Client: A lone tyrosine stands among the many charged side chains of a mostly helical site on my target, an archaeal DNA-binding protein. I have an 84-residue minibinder designed against it.

The target sequence is: MRSLVARDIKQRSVIIDTNALMIPCQFGVDVFSELKEMGYNKFLVPEEVVKELNKLYVHAKGKDKTAASIALSLLDRCDIVEAEGNPDDVIIKIAEERGAAVVTNDIELKRRLKEKKITTVYLRQKKRLIVG

The starting design is: QSLIELFFELVKKGKISDKEFEEMFKEIVEEAKKKGKLAVYYQLAAYGQDPDNPRIKELFLKNIKKYIKGKILKKVLKFWKELQ

Backbone model:
């Protein structure tokens, strides 16, 4: 590939939270492939999400433990972002700082993101991701 | 189903020695430092928190303090304590 083309392709970042990392196991949706098709090439996971997944893994049983284990394995595809504080506030802060989109089905978080003109991506009908 | 999980299970069951586990722990941490893999430290803490097995807790504490320092160590130990 020519170097000029590589420079013209902007880094397109998207923030993935705990619920979104569990989608592949819970619903059989390849979230990463769908995000790549939308043009996202950098997957950001807040540090607190890593901690939450590990807490779920340690304390959960059965299906929930399996989902957490699979979500933890998906972190190899992601860049961990150091950030402390309320999860929703952290997500909005990272999105503003990095120019990143956010994967979420949380109605209140979507409202806050739209107020700040931050792109949201959500799971429709448990089948595919849609830009909202 | 990580290599980390396997090492903790092996030492817990006595299938590898504490010394063999410590050598593997060192290798895991050195690779994580080289590649900047913060998630590895939280995974080590998660597997190193066993409410029914003080030996596993001791083994984790000994090794994490030996190979990790500073801000990262403080974060990891705080998380490890919160898992209780």
């Amino acid at each position: 590939m020519r170097s000029l083309v590589a420079r013209d392709i902007k880094q397109r970042s998207v923030i993935i939270d705990t619920n979104a990392l569990m989608i592949p196991c819970q619903f059989g949706v390849d979230v990463f492939s769908e995000l790549k098709e939308m043009g996202y090439n950098k997957f950001l996971v807040p540090e607190e999400v890593v901690k939450e997944l590990n807490k779920l893994y340690v304390h959960a049983k059965g299906k929930d433990k399996t989902a957490a284990s699979i979500a933890l394995s998906l972190l190899d595809r992601c860049d961990i972002v150091e950030a402390e504080g309320n999860p929703d506030d952290v997500i909005i802060k990272i999105a503003e700082e990095r120019g990143a989109a956010v994967v979420t089905n949380d109605i209140e978080l979507k409202r806050r993101l739209k107020e700040k003109k931050i792109t949201t991506v959500y799971l429709r009908q448990k089948k595919r991701l849609i830009v909202g | 189903q990580s290599l980390i999980e396997l090492f903790f299970e092996l030492v817990k069951k006595g299938k590898i020695s504490d010394k063999e586990f410590e050598e593997m722990f060192k290798e895991i941490v050195e690779e994580a430092k080289k590649k900047g893999k913060l998630a590895v430290y939280y995974q080590l803490a998660a597997y190193g928190q066993d409410p029914d097995n003080p030996r596993i807790k001791e083994l984790f504490l000994k090794n994490i303090k030996k190979y990790i320092k500073g801000k990262i160590l403080k974060k990891v130990l705080k998380f490890w304590k919160e898992l209780q």

How do the two meet?

Consultant: All the structures and outcomes here come from computation, and none is measured by experiment. On the binder's helix 3, Leu38, Ala39, Tyr42, Ala46 and Tyr47 lie along the target from Glu47 to that tyrosine, Tyr57, which also hydrogen-bonds to binder Glu5. On helix 5, binder Lys75 pairs with target glutamates, while Phe79 and Leu83 meet the target between Lys51 and His59.

Client: Following A46I, how does the binder compare with the starting design?

Consultant: It is predicted to bind far worse. Binder Ala46 rests against target Asn54, and with isoleucine the binder has no reliable placement. The helices probably approach too closely here for a larger side chain.

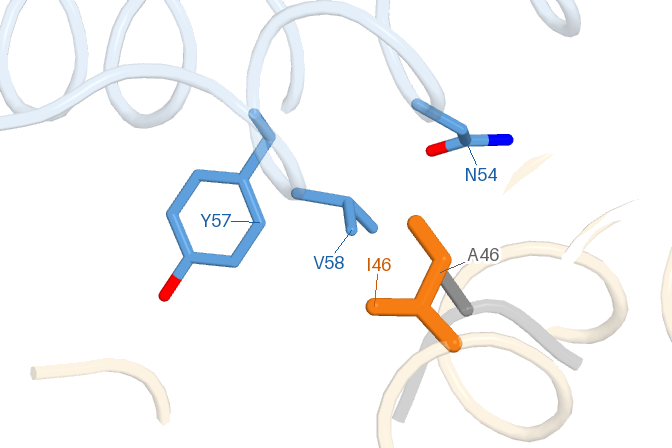
A46I near target Asn54, Tyr57 and Val58, with the old side chain gray, the new one orange and target residues blue. In every panel, a dashed line is a polar contact in that particular model; a bond that most other predictions lack is treated as absent in the text.

Client: In which direction does Y42L push binding?

Consultant: Steeply downward, in the prediction. Binder Tyr42 hydrogen-bonds to target Glu47 and lies against Glu47, Val50 and Lys51. Leucine has neither the ring nor the hydroxyl, and either loss could explain why no convincing complex emerges.

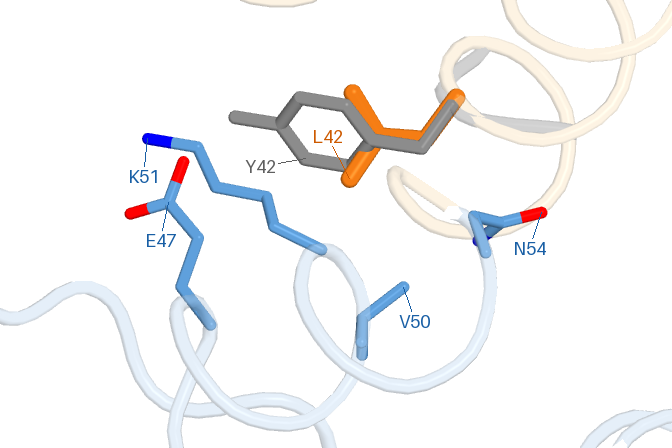
Y42L laid onto the earlier design's pose, beside target Glu47, Val50, Lys51 and Asn54.

Client: Is the F79W variant expected to keep, gain or lose binding?

Consultant: It is likely to lose binding. Binder Phe79 contacts target Lys51, Asn54 and Lys55, where the long lysine stems offer a nonpolar surface. Tryptophan retains Lys51 and Asn54 but gives up Lys55, suggesting that the larger ring fits less well.

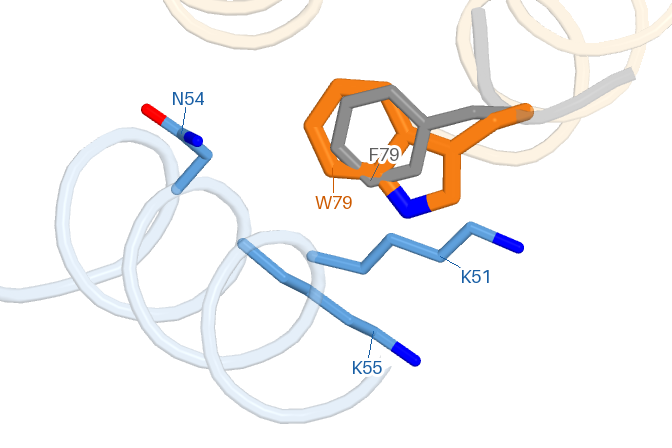
F79W beside target Lys51, Asn54 and Lys55.

Client: With A46Y, how does the binder compare with the best design so far?

Consultant: Predicted binding is far worse. Alanine's close contact with target Asn54 gives way to an uncertain docking arrangement. A tyrosine could bury more surface, but there seems to be no room for it.

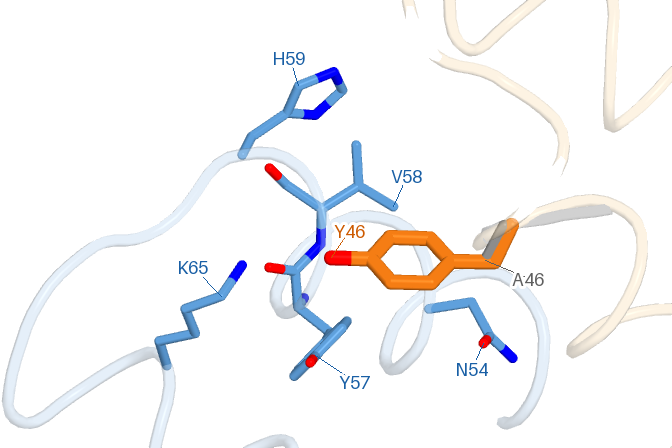
A46Y superimposed on the earlier design's pose, with target Asn54, Tyr57, Val58, His59 and Lys65.

Client: Which way does K75H move binding?

Consultant: Sharply downward, as modelled. Binder Lys75 lies against target Glu47 and forms salt bridges with it and target Glu82. Histidine is shorter and mostly uncharged at neutral pH, so it probably cannot bridge those acids, and the variant lacks a dependable bound position.

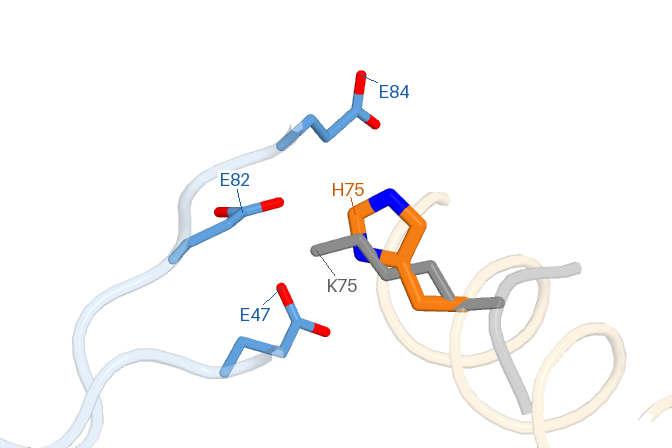
K75H near target Glu47, Glu82 and Glu84.

Client: Should I expect Q43V to keep, gain or lose binding?

Consultant: Expect a large loss. Binder Gln43, on helix 3, only grazes target Asn54 and Leu72, yet the valine variant cannot be placed with confidence. Such light contacts do not explain so large an effect, though valine's poorer fit to a helical backbone may contribute.

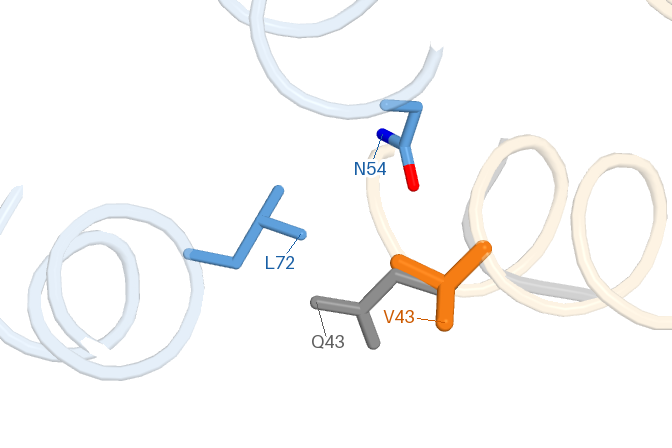
Q43V laid onto the earlier design's pose, with target Asn54 and Leu72.

Client: Following Y42Q, how does the binder compare?

Consultant: It is predicted to bind far worse, with no trustworthy bound structure. Glutamine could in principle hydrogen-bond to target Glu47, but it lacks the broad ring that covers target Val50 and Lys51. A polar tip alone appears insufficient.

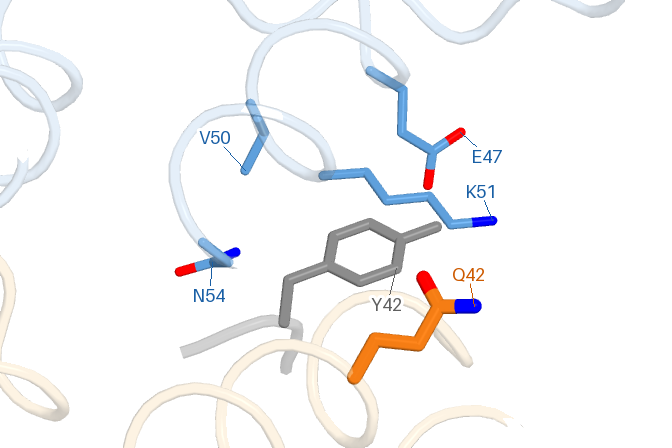
Y42Q beside target Glu47, Val50, Lys51 and Asn54.

Client: In which direction does Y42F push binding?

Consultant: Far downward, by the computation. Phenylalanine keeps the ring and removes only the hydroxyl that bonds to target Glu47, yet the binder's placement becomes uncertain. That points to the hydrogen bond as an important part of what tyrosine supplies.

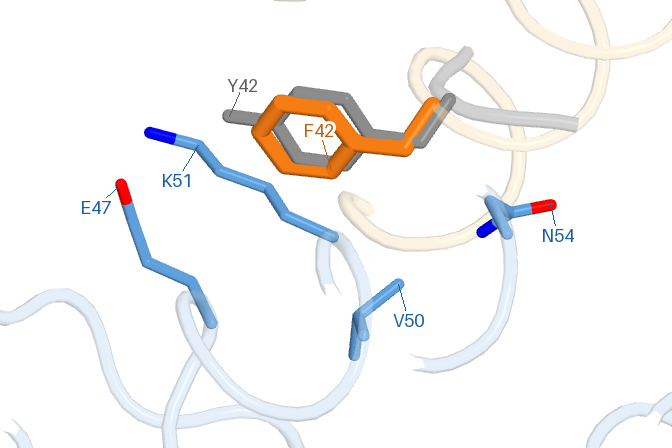
Y42F beside target Glu47, Val50, Lys51 and Asn54.

Client: Is Q49M expected to keep, gain or lose binding?

Consultant: It is likely to gain binding. Binder Gln49, on helix 3, has no lasting target contact, whereas methionine brushes target Val58, a suitable partner for a flexible nonpolar chain. A salt bridge also appears between binder Glu82 and target Lys55, so the benefit may be partly indirect. Q49M is carried forward in the best design so far.

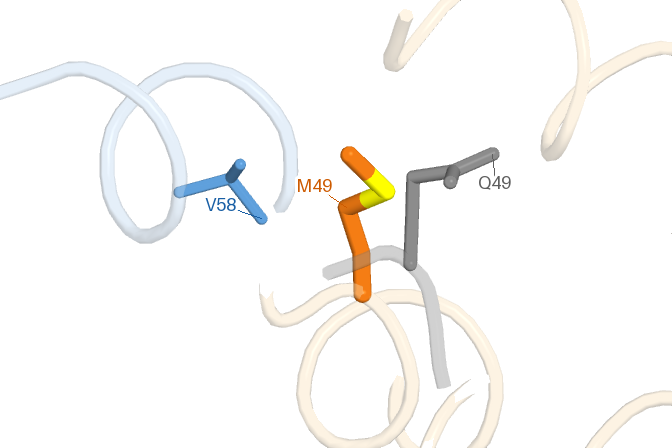
Q49M near target Val58.

Client: Following A46L, how does the binder compare with that design?

Consultant: It is modelled as binding far worse. Where alanine fits against target Asn54, leucine yields no credible complex. Leucine is comfortable in helices, so bulk is a likelier cause than a weakened helix.

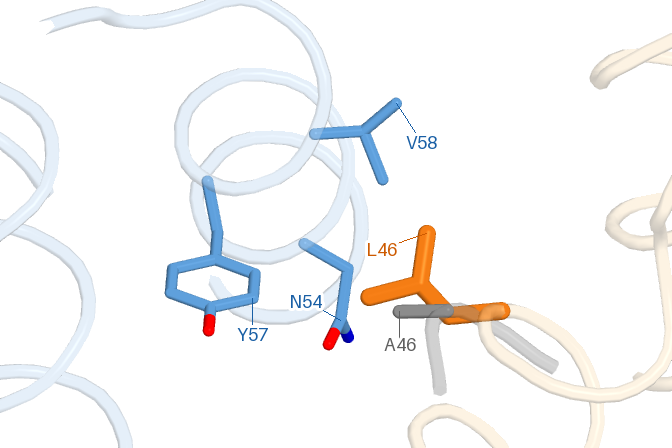
A46L near target Asn54, Tyr57 and Val58.

Client: With Met49 in the binder, which way does K75H push binding?

Consultant: Strongly downward again, in the prediction. Lysine still forms salt bridges with target Glu47 and Glu82 in this background, and histidine again leaves the docking unresolved. The methionine apparently cannot compensate.

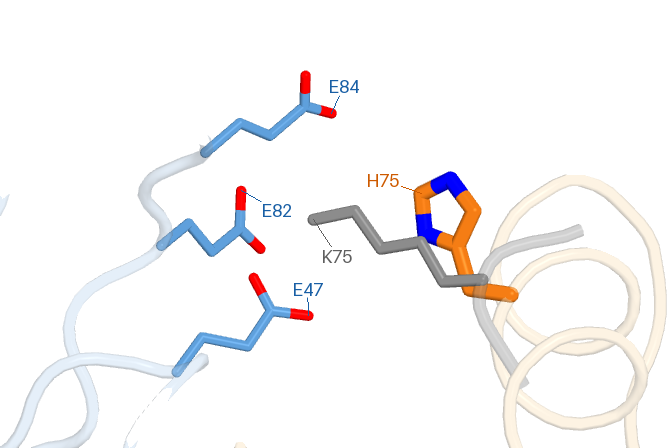
K75H beside target Glu47, Glu82 and Glu84.

Client: Is Y42D likely to keep, gain or lose binding?

Consultant: A large loss is expected, and no reliable arrangement emerges. Aspartate removes the ring that rests on target Val50 and Lys51. It also replaces a hydrogen-bond donor with a negative charge, which probably repels target Glu47.

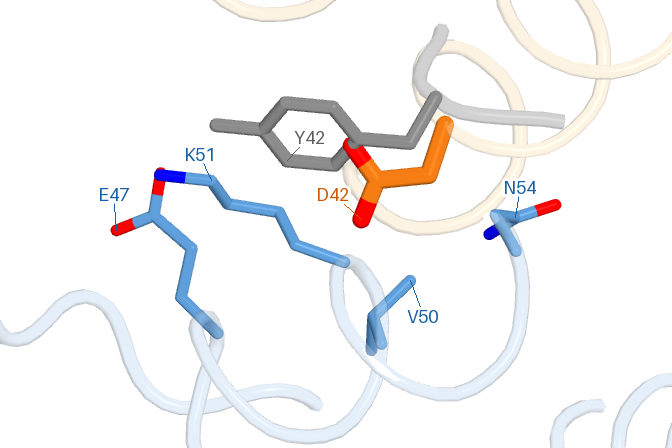
Y42D superimposed on the earlier design's pose, with target Glu47, Val50, Lys51 and Asn54.

Client: Following E82D in the binder, how does it compare with the best design so far?

Consultant: It is predicted to bind worse. Binder Glu82, on helix 5, forms a salt bridge with target Lys55, while aspartate makes no stable contact. Binder Phe79 also loses touch with that lysine. Since the charge is unchanged, shorter reach is the likely problem.

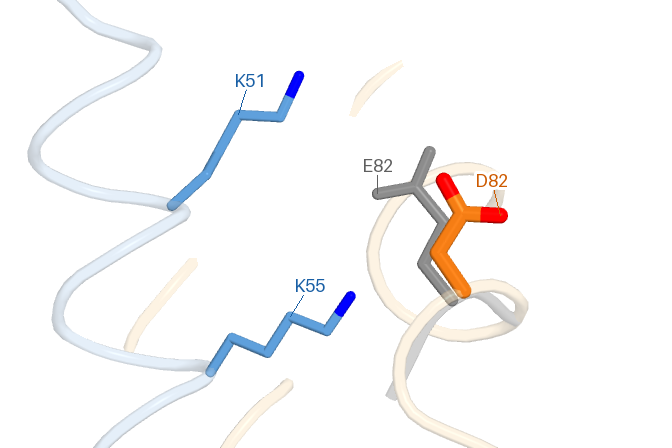
The binder's E82D near target Lys51 and Lys55.

Client: In which direction does I16L push binding?

Consultant: Upward, according to the prediction. Binder position 16 lies in a loop, where neither isoleucine nor leucine holds a target contact. Elsewhere, binder Leu38 gains contact with target Ile80. A small adjustment of the binder's fold could be responsible, though the contacts do not show how. I16L joins Q49M in the best design so far.

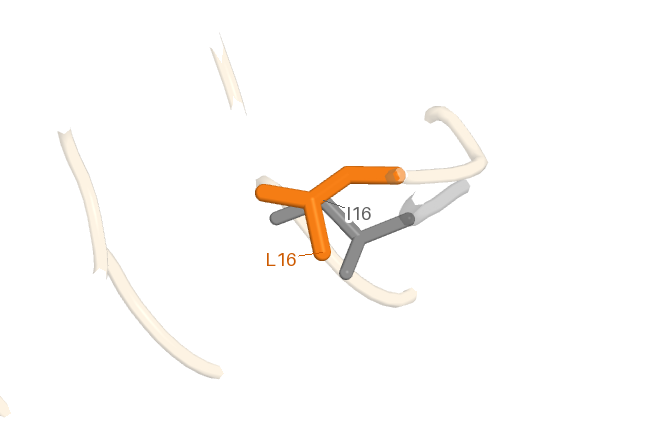
I16L, with no target residue close enough to be drawn.

Client: Should K62E keep, gain or lose binding?

Consultant: It is expected to keep about the same binding. Binder position 62, on helix 4, makes no persistent target contact with either side chain, which may be why reversing its charge matters little. The edit is not carried forward.

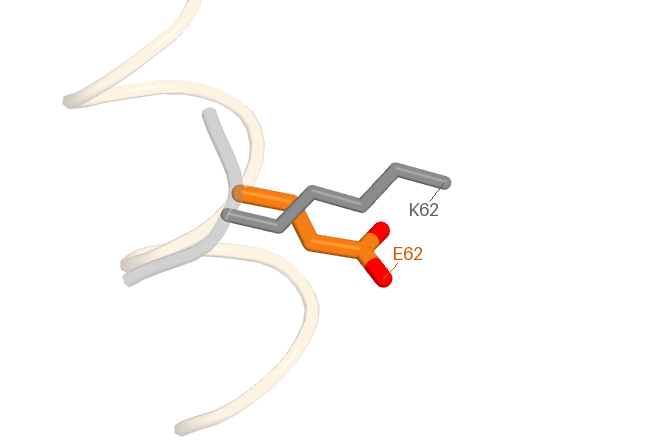
K62E, with no target residue near enough to show.

Client: Following E82W in the binder, how does it compare?

Consultant: Predicted binding is far worse. Tryptophan lies against target Lys51 and Lys55, and binder Lys75 gains packing against target Glu82. However, the salt bridge to target Lys55 disappears, as does binder Phe79's contact with that lysine. The new packing seems a poor trade for those interactions.

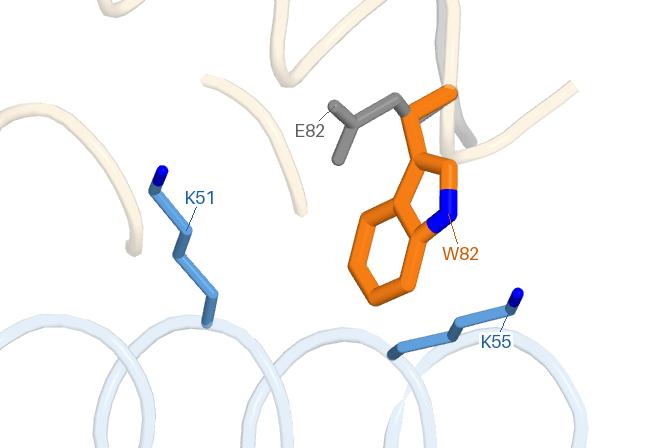
The binder's E82W beside target Lys51 and Lys55.

Client: Which way does K34R move binding?

Consultant: Nowhere much; predicted binding stays put. This edit on binder helix 2 preserves the positive charge, and neither side chain steadily engages the target. The best design so far keeps its lysine.

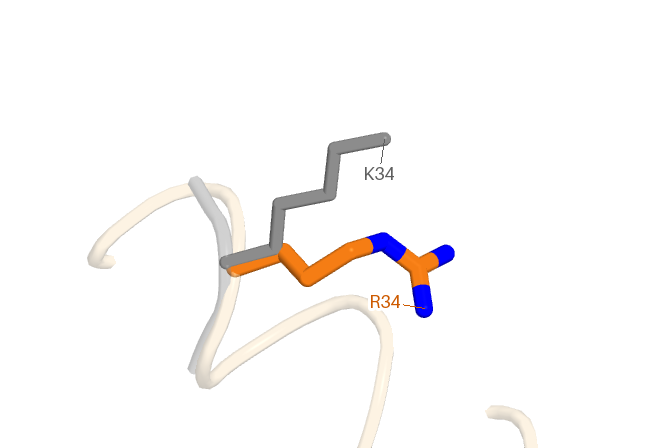
K34R, with no target residue close enough to be drawn.

Client: Is K15L expected to keep, gain or lose binding?

Consultant: It is likely to lose binding. Neither lysine nor leucine at this binder loop position maintains a target contact, so the contacts leave the loss unexplained.

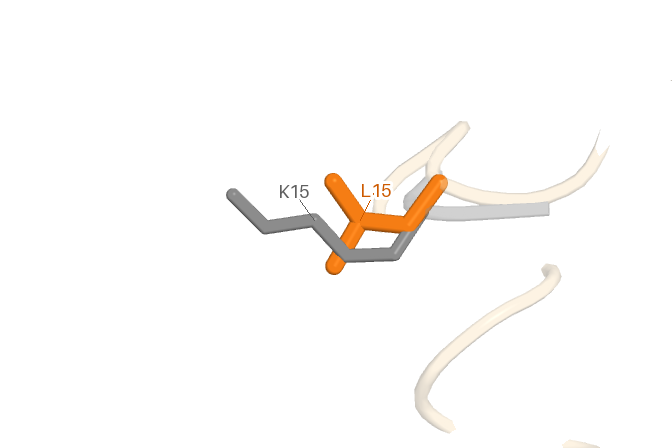
K15L, with no target residue near enough to show.

Client: Following A46F, how does the binder compare with the best design so far?

Consultant: It is predicted to bind far worse. Alanine tucks against target Asn54, while phenylalanine leaves the complex poorly defined. Isoleucine, tyrosine and leucine do the same, which suggests a limit on size whatever the shape.

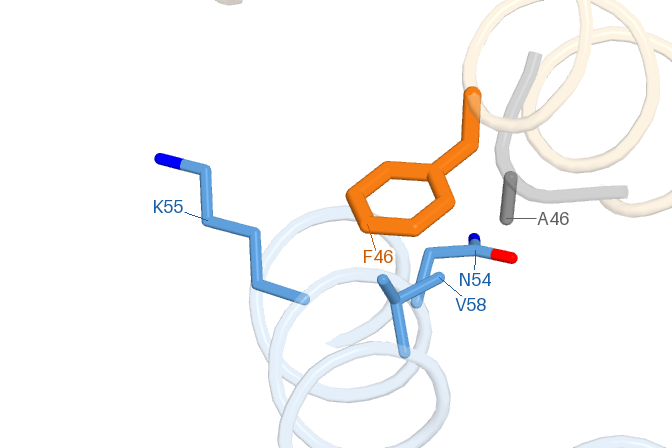
A46F near target Asn54, Lys55 and Val58.

Client: Which design is best overall?

Consultant: The one carrying Q49M and I16L. It is predicted to bind far better than the start, and its interface is modelled with confidence.

Its sequence is: QSLIELFFELVKKGKLSDKEFEEMFKEIVEEAKKKGKLAVYYQLAAYGMDPDNPRIKELFLKNIKKYIKGKILKKVLKFWKELQ

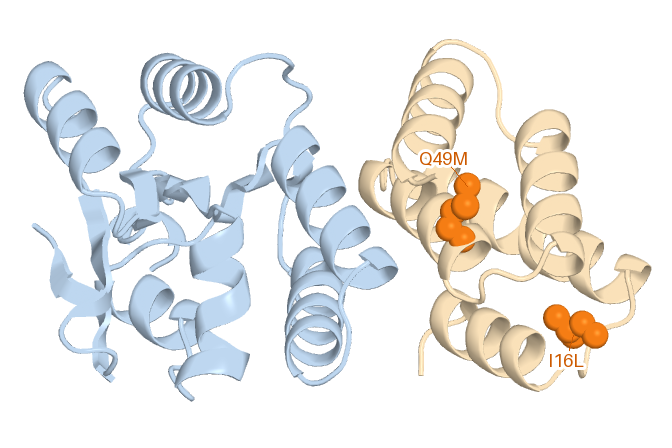
The whole final complex, with the target pale blue, the binder pale orange and side chains that differ from the start as orange spheres.

Client: What does this target want from a binder?

Consultant: On binder helix 3, the predictions favor tyrosine at 42, with its ring against target Val50 and Lys51 and its hydroxyl bonded to target Glu47. They favor a small alanine at 46 against target Asn54, glutamine over valine at 43, and methionine at 49, which rests on target Val58 in the final model.

On helix 5, they favor long charged side chains around an aromatic ring. Binder Lys75 pairs with target Glu47 and Glu82, binder Glu82 reaches target Lys55, and binder Phe79 fits against target Lys51, Asn54 and Lys55.

Other final contacts are untested by edits. Binder Leu38 and Ala39 meet target Ile80, binder Tyr47 and Asp50 meet target Tyr57, and Asp50 also pairs with target Lys65. Binder Lys71 pairs with target Glu82, while binder Leu83 touches target Lys55 and Val58 and makes a backbone hydrogen bond to target His59.

In the binder, the predictions argue against bulk at 46, replacing Tyr42 even with phenylalanine, histidine at 75, tryptophan at 79, and aspartate or tryptophan at 82. Positions outside the interface also deserve care, since in the binder's loop they favor leucine over isoleucine at 16 but lysine over leucine at 15.